The binder described here covers one face of a response regulator transcription factor from Chloroflexota; the sequence shown may be a single domain of the full protein. Proteins of this family commonly switch bacterial genes on or off in response to signals.

The middle of that face is a helix that offers greasy side chains, Phe28, Leu29, Val32, Met35 and Leu36, with the positive charges of Lys25 and Arg31 among them. On one side lie Tyr18 and Leu19. On the other are Leu59 and Thr60, with Ala39 and the negatively charged Asp44 nearby. A binder therefore needs broad nonpolar cover in the middle and well-placed charge around it.

Target sequence: MGDTENTIRGLEIGADEYLTKPVAKREFLARVRTMLRRAKAPDDAPIEYQDTVIALDLLTHSARCRGEEIQMRPTEFRLLTYLALNHERVLSPQELLDNVWGSERGSLDSLKWHVSALREKLEPDQKKPKIIVTFPRVGYRYIRP

The starting binder is a 63-residue miniprotein. Its third helix lays Phe45, Tyr48, Tyr49, Met52, Met53 and Ile56 over the target's Phe28 and its neighbors, while Asp42 pairs with the target's Lys25 and Glu60 with its Arg31. From the second helix, Arg25 reaches Asp44, His28 rests on Val32 and Leu36, and Met32 touches Leu29 and Thr60.

Starting binder: SRKEELLRKIDEIAAKPNPSVKDARALHGAYMNYRHYEPDDDEIFSKYYKAMMKVIEREERKQ

Predicted starting complex, target first:
Amino acid sequence: MGDTENTIRGLEIGADEYLTKPVAKREFLARVRTMLRRAKAPDDAPIEYQDTVIALDLLTHSARCRGEEIQMRPTEFRLLTYLALNHERVLSPQELLDNVWGSERGSLDSLKWHVSALREKLEPDQKKPKIIVTFPRVGYRYIRP
Amino acid sequence: SRKEELLRKIDEIAAKPNPSVKDARALHGAYMNYRHYEPDDDEIFSKYYKAMMKVIEREERKQ
Repeated sequence: MGDTENTIRGLEIGADEYLTKPVAKREFLARVRTMLRRAKAPDDAPIEYQDTVIALDLLTHSARCRGEEIQMRPTEFRLLTYLALNHERVLSPQELLDNVWGSERGSLDSLKWHVSALREKLEPDQKKPKIIVTFPRVGYRYIRP
Repeated sequence: SRKEELLRKIDEIAAKPNPSVKDARALHGAYMNYRHYEPDDDEIFSKYYKAMMKVIEREERKQ
């Protein structure tokens, strides 16, 4: 059970302490994430995805690749998320269009361009992709390392 | 702009006297995304911190 007196002092004075110390900010953010995970119902959508190559924060739509934050367009993030969360199977272009673009009216050309953009950001050699792999005439699969 | 949209979301939730856990999820998401634009904005961190502490304190009491 938390210390009510320390919590009240934290609300009254704590932000100033956290503003001056990056480590304390990191610790607070970890405390927030712990609380949010504990409050998550089993049926709630995932709040994060992580493997040895990428880390996705599904609450903020932000990504890291090999520890470095990378910028992504919103549709690129949704595409990567869908691929990564379904890494166990090859995803057809139609399933990807339906679930990533939905009512935004995506096309096969848009999908191809977004896959290319993801490869540019994730693959050590985008001409020889090993993370987002094309299965000709079937679709795409995220290869979890 | 996306930055301005994120600020509006942060301000909206931070103004609530008793934010819910759902509010806390939305606030956390908005703040983490906002950091991409302004990583050193101490004013916005302070708003985030104060609102989050209300939720954390309440949730820890439930245990």

Structures and outcomes alike are computed, not measured: the effect of each sequence change is inferred from how a structure prediction model scores the interface. Each round changes the current lead, and its mutations are kept only if binding is predicted to improve.

## Round 1: Tyr48Phe and Tyr49Lys

Together, Tyr48Phe and Tyr49Lys on the binder's third helix are predicted to weaken binding, so the starting design remains the current lead. In that lead, Tyr48 lies against the target's Phe28 and Leu29. Tyr49 nestles among Gly14, Ala15, Tyr18 and Phe28, and its side chain hydrogen-bonds to the backbone of Gly10. The model cannot place either new side chain with confidence, so the new contacts can't be read. A likely factor is that lysine brings a charge and no aromatic ring to a site lined by Tyr18 and Phe28, but the pair is not separated here.

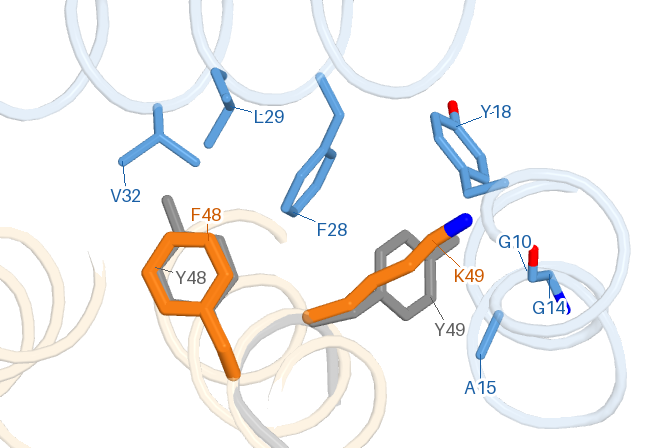
Tyr48Phe and Tyr49Lys, laid onto the earlier design's pose near the target's Tyr18, Phe28 and Leu29, with the old side chains in gray, the new ones in orange and the target's residues in blue. Throughout, dashed lines are the polar contacts of just the one model drawn; the text follows the consensus of the predictions, so the two can differ.

## Round 2: Asp42Phe and Ile56Tyr

The mutations Asp42Phe and Ile56Tyr, also on the third helix, are predicted to weaken binding, and neither is kept. Asp42 starts out touching the target's Leu19 and forming a salt bridge with its Lys25, while Ile56 sits on Phe28 and Met35. The replacements have no reliable modelled position. Phenylalanine cannot pair with Lys25, which may account for part of the predicted loss; how much Ile56Tyr contributes stays open.

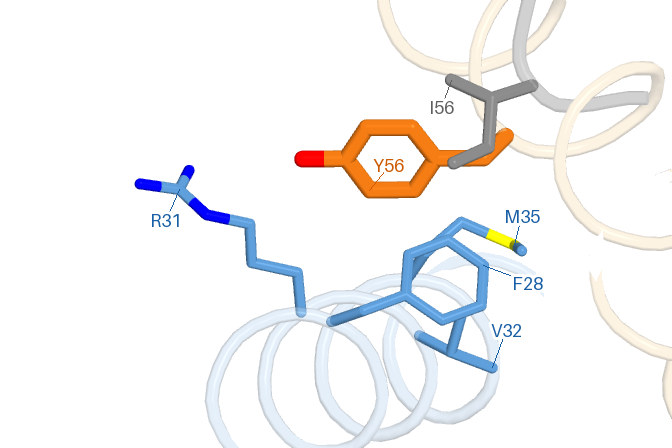
Ile56Tyr beside the target's Phe28, Arg31, Val32 and Met35.

## Round 3: Met53Leu

Met53Leu leaves predicted binding about where it was, and the current lead keeps its methionine. Met53 touches the target's Leu11 and Phe28; Leu53 has only light contact with Phe28 and Arg31. The modelled pose also shifts. Tyr49 picks up Leu19 but leaves Gly14, Asp42 leaves Leu19, and Phe45 leaves Tyr18. Both side chains are nonpolar and similar in size, which probably explains why so little changes overall.

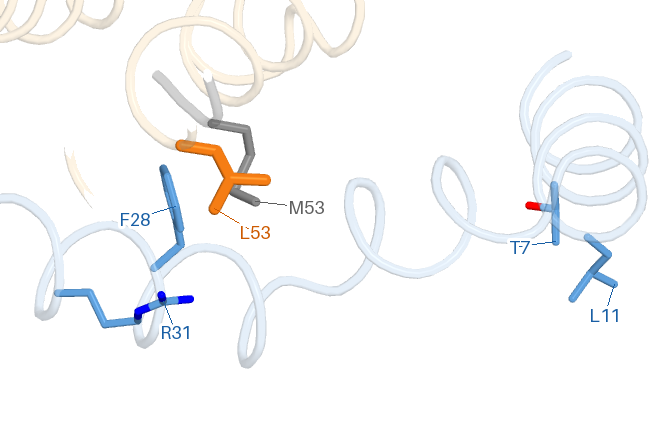
Met53Leu near the target's Leu11, Phe28 and Arg31.

## Round 4: Arg35Val and Ile56Trp

With Arg35Val in a loop and Ile56Trp on the third helix, binding is predicted to weaken, so the lead stands. Arg35 makes only slight contact with the target's Leu29 at this stage, whereas Ile56 sits squarely on Phe28 and Met35. Neither new residue is placed with confidence. Tryptophan is much larger than isoleucine and may not fit the space beside Phe28 and Met35, though the round does not show which mutation matters more.

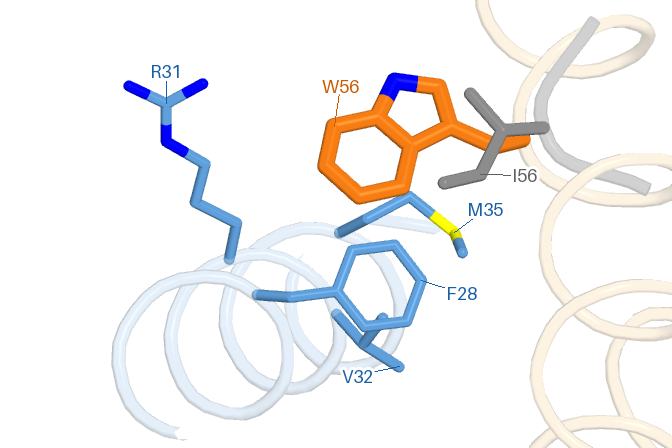
Ile56Trp beside the target's Phe28, Arg31, Val32 and Met35.

## Round 5: Gly29Met and Met53Tyr

Gly29Met and Met53Tyr make no real difference to predicted binding, and they are not carried forward. On the second helix, Gly29 only grazes the target's Leu59, while Met29 covers both Leu58 and Leu59. On the third, Tyr53 keeps Leu11 and adds Thr7 but gives up Phe28. Elsewhere, the binder's Tyr37 gains a hydrogen bond to Glu104 and Met32 loses Leu29. The extra nonpolar cover from Met29 may be offset by what is lost around Phe28 and Leu29.

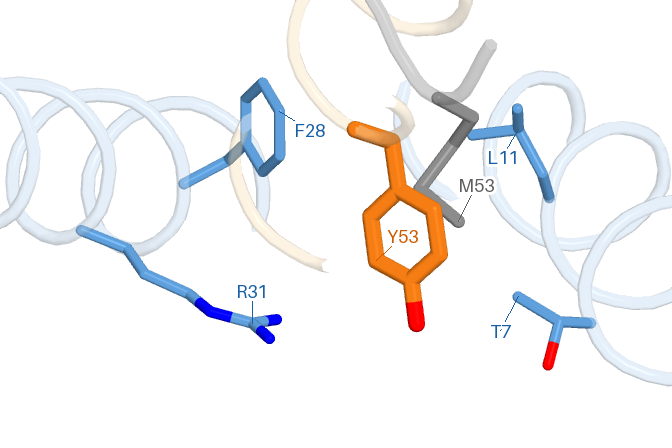
Met53Tyr near the target's Thr7, Leu11 and Phe28.

## Round 6: Val21Ile

Predicted binding is essentially unchanged by Val21Ile, and the lead keeps valine. This second-helix residue touches the target's Ala39 both before and after. The pose shifts a little, costing Met32 its contact with Leu29, Asp42 its contact with Leu19 and Tyr49 its contact with Gly14. Isoleucine is only slightly larger than valine and equally nonpolar, so a small effect is unsurprising.

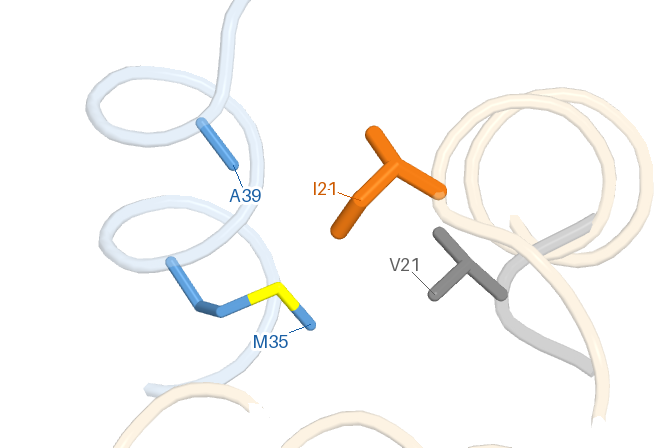
Val21Ile beside the target's Met35 and Ala39.

## Round 7: His28Ala, Met32Gln and Tyr34Arg

The trio His28Ala, Met32Gln and Tyr34Arg is predicted to strengthen binding and becomes the current lead. His28 had covered the target's Val32 and Leu36; Ala28 merely brushes Leu59. Met32 had touched Leu29 and Thr60, while Gln32 lies along Leu59, Thr60 and His61. Position 34 has no steady target contact with either residue.

The pose moves too. Binder His36 now packs against and hydrogen-bonds to the target's His61, and Arg25 reaches the backbone of Ala45. In exchange, the salt bridge from Asp42 to the target's Lys25 disappears, as do contacts from Phe45 to Lys25 and from Tyr48 to Leu29. Glutamine's polarity plausibly suits the neighborhood of Thr60 and His61, but the three mutations arrive together and none can be credited alone.

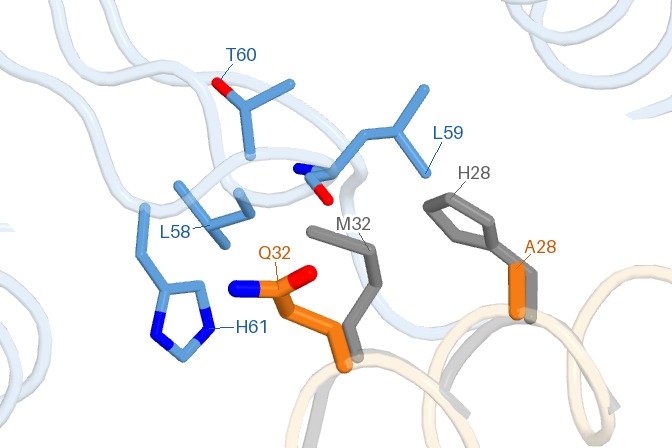
Met32Gln and His28Ala near the target's Leu58, Leu59, Thr60 and His61, with the old binder laid onto the new pose.

## Round 8: Tyr37Trp, Phe45Tyr and Tyr49His

Tyr37Trp, Phe45Tyr and Tyr49His together are predicted to weaken binding by a large margin, and all three are dropped. Loop residue Tyr37 loses its slight contact with the target's Glu104. Phe45 had rested on Ala15, Tyr18 and Leu19; Tyr45 touches Leu19, Lys25 and Phe28 and adds a hydrogen bond to the backbone of Leu19. His49 keeps Phe28 and gains Leu19, but no longer reaches Gly14, Ala15 or Tyr18.

Met53 gains Arg31 and Gln63 bonds to Arg38, yet the hydrogen bonds from Arg25 to the backbone of Ala45 and from His36 to His61 are lost, as is Gln32's contact with His61. Histidine's smaller, more polar ring may cover this surface less well than tyrosine's, but the contacts alone don't explain so large a drop.

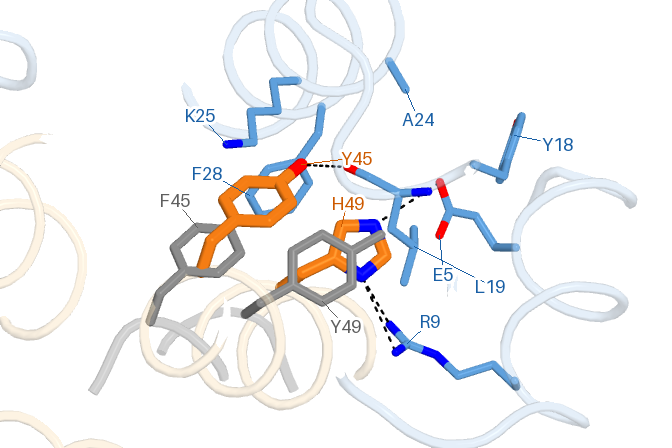
Phe45Tyr and Tyr49His near the target's Tyr18, Leu19, Lys25 and Phe28.

## Round 9: His36Glu and Tyr48Phe

His36Glu and Tyr48Phe are predicted to strengthen binding, and both enter the current lead. In its loop, Glu36 keeps the contact and hydrogen bond with the target's His61 but leaves Pro74. On the third helix, Phe48 holds Phe28 and adds Leu29.

Tyr31 also reaches Leu29, and Gln32 gains Leu58 and a hydrogen bond from its own backbone to His61, though it leaves Thr60. Arg25 gives up Lys40 and the backbone of Ala45. Phenylalanine's fully nonpolar ring probably suits Phe28 and Leu29. The same mutation appears in round 1 beside Tyr49Lys, so its effect may depend on its company, and its share here is not isolated.

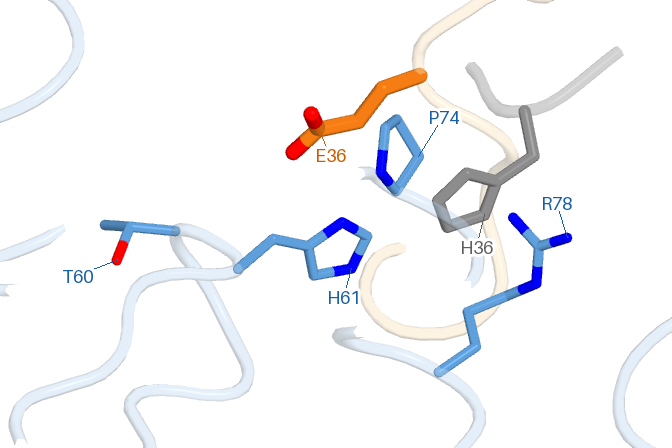
His36Glu near the target's Thr60, His61, Pro74 and Arg78.

## Round 10: Gln32Leu and Met53Ser

Predicted binding falls sharply with Gln32Leu and Met53Ser, so the lead is unchanged. Gln32 bonds through its side chain to the backbone of the target's Pro46 and covers Leu58 and Leu59. Leu32 keeps Leu59 and the backbone hydrogen bond to His61, but loses the rest. Ser53 hardly meets Phe28, which Met53 had covered.

Three loop contacts go as well: Arg34 to the backbone of Leu59, Arg35 to Arg78, and the hydrogen bond from Glu36 to His61. Serine is small and polar, a poor substitute for methionine against Phe28, while leucine's side chain cannot hydrogen-bond; either could contribute.

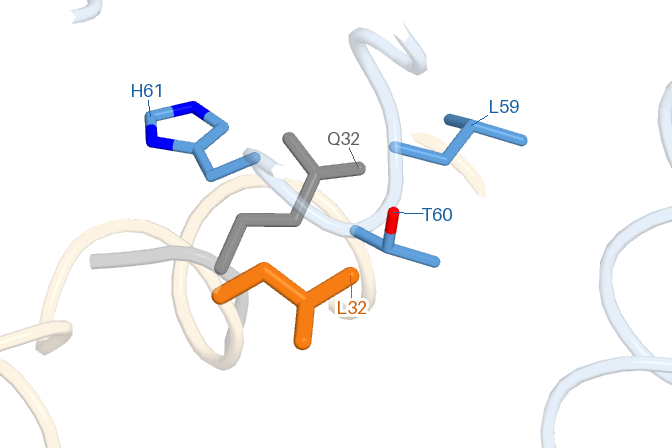
Gln32Leu near the target's Leu59, Thr60 and His61, with the old binder laid onto the new pose.

## Round 11: Arg35Trp

Arg35Trp, tested by itself, is predicted to weaken binding and is set aside. In the lead, Arg35 forms a salt bridge with the target's Glu104 and lies against Arg78, despite the like charge there. Trp35 moves to His61 and Pro74 instead. Glu36 gains a salt bridge with Arg78 but loses its hydrogen bond to His61. The simplest inference is that neutral tryptophan cannot replace the charge pairing with Glu104.

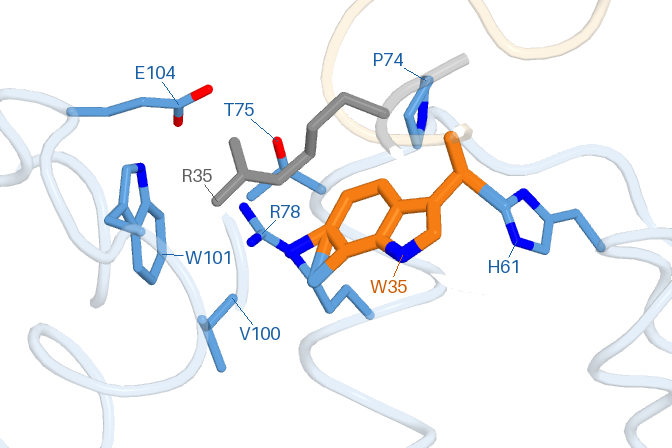
Arg35Trp near the target's His61, Pro74, Arg78 and Glu104.

## Round 12: Val21Glu, Arg25Lys and Glu57Gly

A large loss of predicted binding follows Val21Glu, Arg25Lys and Glu57Gly, and none is retained. Val21 lightly touches the target's Leu36 and Ala39, and Glu57 lightly touches Leu11. Arg25 does much more: it packs on Leu36 and Asp44, forms a salt bridge with Asp44 and hydrogen-bonds to the backbone of Leu36. No replacement is confidently placed. Glutamate's charge is a doubtful match for Leu36 and Ala39, but the round cannot divide the loss among the three.

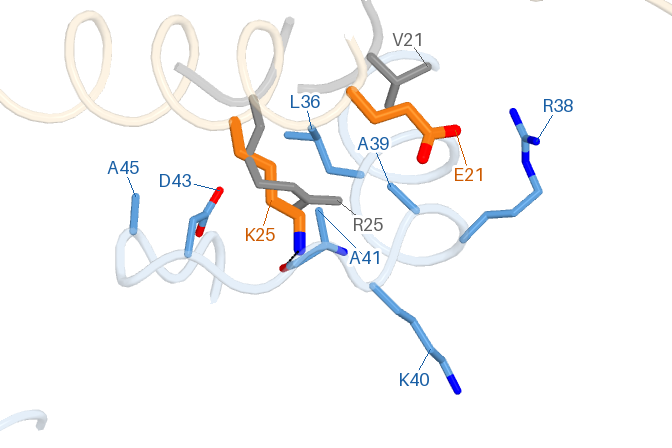
Arg25Lys and Val21Glu near the target's Leu36, Ala39 and Ala45.

## Round 13: Glu43Tyr

Glu43Tyr alone is predicted to strengthen binding, and it joins the current lead. Position 43, on the third helix, has no steady contact with the target before or after. Elsewhere, Phe45 gains the target's Leu29 and Ile56 gains Arg31, while the hydrogen bonds from Glu36 to His61 and from Tyr37 to Glu104 vanish. These modest trades don't explain the improvement, and its cause remains unclear.

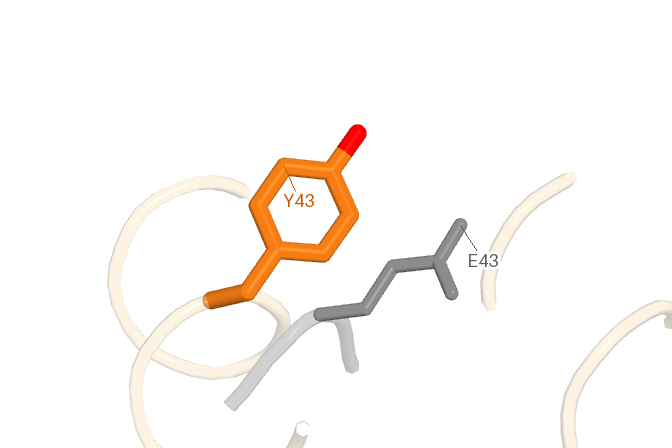
Glu43Tyr, with no target residue close enough to be drawn.

## Round 14: Lys16Asn, Arg25Lys and Pro39Glu

Lys16Asn, Arg25Lys and Pro39Glu are predicted to weaken binding, so the lead holds. Positions 16 and 39 have no steady target contact in either version. Arg25 now bonds to the backbone of both Leu36 and Ala39 as well as pairing with Asp44. Binder Lys25 keeps Leu36, adds Ala41 and Ile47, and bonds to the backbone of Pro42 and Ala45, but the salt bridge is gone.

Val21 gains Ala39 and Ala41, and Glu36 regains its hydrogen bond to His61; Phe45 loses Leu29 and Ile56 loses Arg31. Losing the charge pair with Asp44 is a reasonable suspect, though not an isolated one.

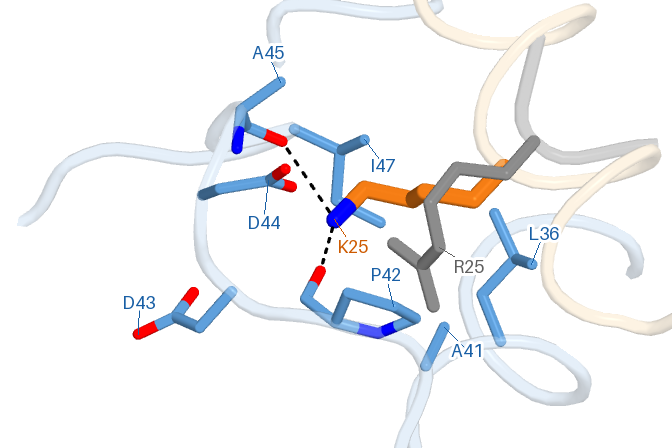
Arg25Lys near the target's Leu36, Pro42, Asp44, Ala45 and Ile47.

## Round 15: Arg35Trp

Tried again, now on the lead that carries Tyr43, Arg35Trp is predicted to weaken binding greatly and is rejected. Trp35 sits on the target's Pro74 and Arg78, so some packing survives, but the salt bridge to Glu104 does not. Arg25 also loses its hydrogen bond to the backbone of Ala39. As in round 11, the missing positive charge is the likeliest reason.

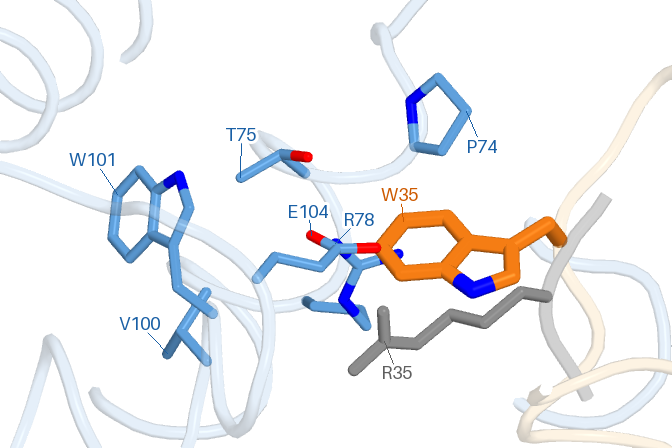
Arg35Trp near the target's Pro74, Arg78, Trp101 and Glu104.

## Round 16: Arg35Asn

Arg35Asn is predicted to weaken binding, and arginine stays. Asn35 just grazes the target's Pro74. The binder's Arg2 swings in to pair with Glu104, close to the like charge of Arg78, and Glu36 bonds to His61 again. Against that, Gln32 loses the backbone of Pro46 and Glu36 loses Pro74. Asparagine is shorter and neutral, and Arg2's substitute pairing does not appear to make up for it.

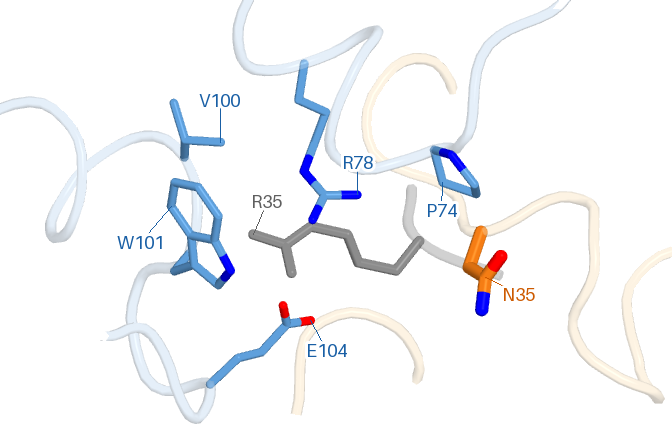
Arg35Asn near the target's Pro74, Arg78 and Glu104.

## Round 17: Ile56Trp

On its own, Ile56Trp is predicted to weaken binding by a wide margin, so isoleucine remains. Ile56 covers the target's Phe28, Arg31, Val32 and Met35; Trp56 keeps all but Met35. Around it, Met53 loses Phe28 and Glu60 loses its salt bridge with Arg31. Tryptophan's bulk probably disturbs its neighbors in this closely packed part of the interface.

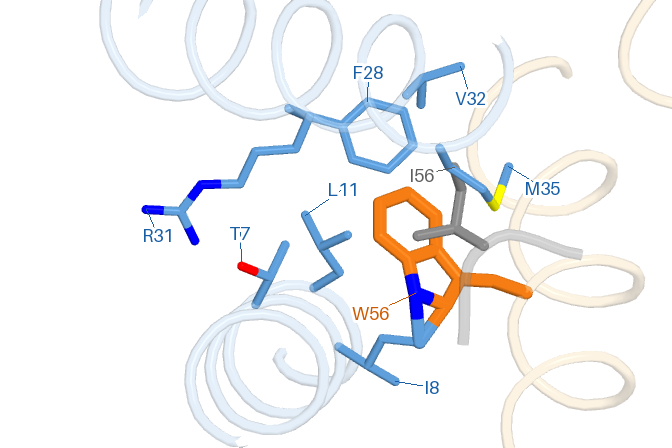
Ile56Trp near the target's Phe28, Arg31, Val32 and Met35.

## Round 18: Arg25Lys, Arg35Trp and Tyr49Lys

Arg25Lys, Arg35Trp and Tyr49Lys together are predicted to weaken binding severely, and the lead is untouched. Binder Lys25 touches the target's Leu36, Ala41 and Asp43 but loses the salt bridge with Asp44 and the backbone hydrogen bonds. Trp35 lies on Arg78 and Trp101, without the pairing to Glu104. Lys49 keeps Phe28 and drops Leu19. A new salt bridge joins the binder's Asp41 to the target's Lys25. Two lost charge pairs plausibly outweigh one gained, though the shares are unknown.

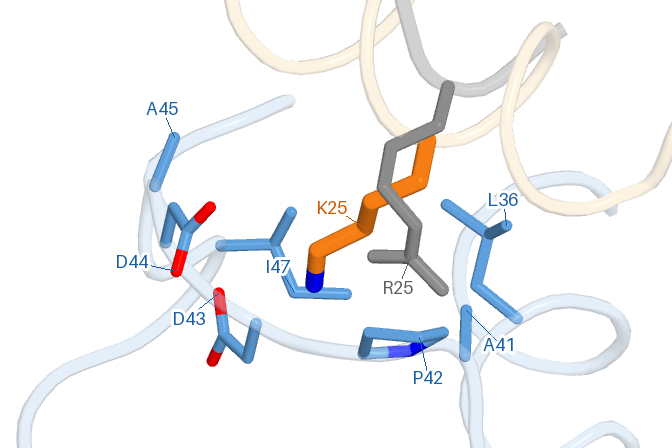
Arg25Lys near the target's Leu36, Ala41, Asp43 and Asp44.

## Round 19: Arg35Trp, Tyr37Asp and Tyr49Lys

Arg35Trp, Tyr37Asp and Tyr49Lys are predicted to weaken binding, and none is adopted. Trp35 again rests on the target's Arg78 and Trp101 instead of pairing with Glu104, and Lys49 again keeps only Phe28. Asp37 places a negative charge near Glu104, where Tyr37 has no steady contact. Asp41 pairs with the target's Lys25, but Arg34 brings a like charge close to that same lysine. Glu36 trades Pro74 for His61. Placing Asp37 near Glu104 probably adds repulsion where arginine had supplied attraction.

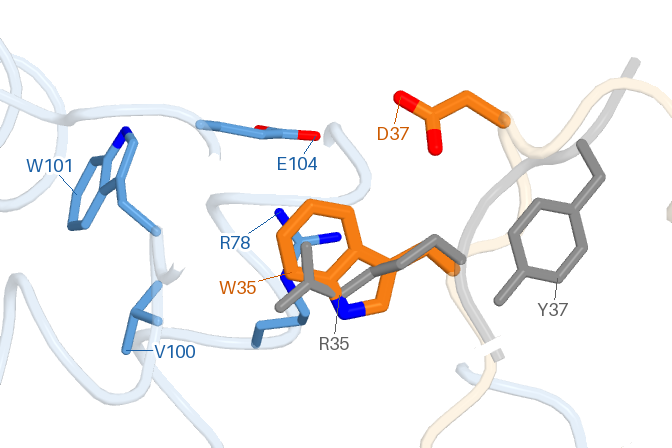
Arg35Trp and Tyr37Asp near the target's Arg78, Trp101 and Glu104.

## The final design

The best design is the lead from round 13. It differs from the start by His28Ala, Met32Gln, Tyr34Arg, His36Glu, Glu43Tyr and Tyr48Phe, and its predicted binding is far stronger.

Final binder: SRKEELLRKIDEIAAKPNPSVKDARALAGAYQNRREYEPDDDYIFSKFYKAMMKVIEREERKQ

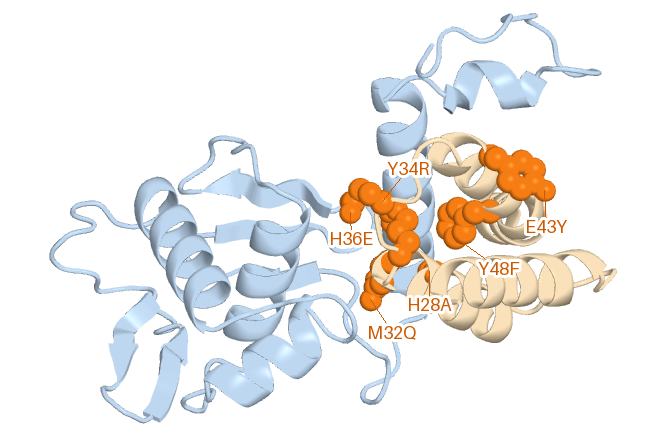
The whole final complex, with the target in pale blue, the binder in pale orange and the side chains that differ from the start as orange spheres.

## What this target wants from a binder

The predictions favor a nonpolar third helix over the target's Phe28, Leu29, Val32 and Met35. Position 56 wants isoleucine: tryptophan is predicted to hurt even alone, and tyrosine fares poorly in company. Position 53 tolerates leucine, and tyrosine alongside another mutation, but serine appears only in a much weaker pair. Phenylalanine at 48 belongs to an improved pair, though also to a weaker one. Tyrosine at 49 is the safer choice, since lysine and histidine appear only in weakened combinations.

Around that center, charge matters. Arginine at 35, facing Glu104, has the clearest support: tryptophan and asparagine are each predicted to weaken binding on their own. Arginine at 25 suits Asp44 and the nearby backbone, and every combination with lysine there does worse. Aspartate at 42 can pair with the target's Lys25, but its replacement was tested only alongside another mutation.

Near Leu59 and His61, glutamine at 32 fits both greasy and polar neighbors, although its own share of the gain is unproven. Tyrosine at 43 is favored for reasons the contacts don't reveal. What to avoid, then, is bulk at 56, loss of positive charge at 35 and, more tentatively, lysine at 25 or 49.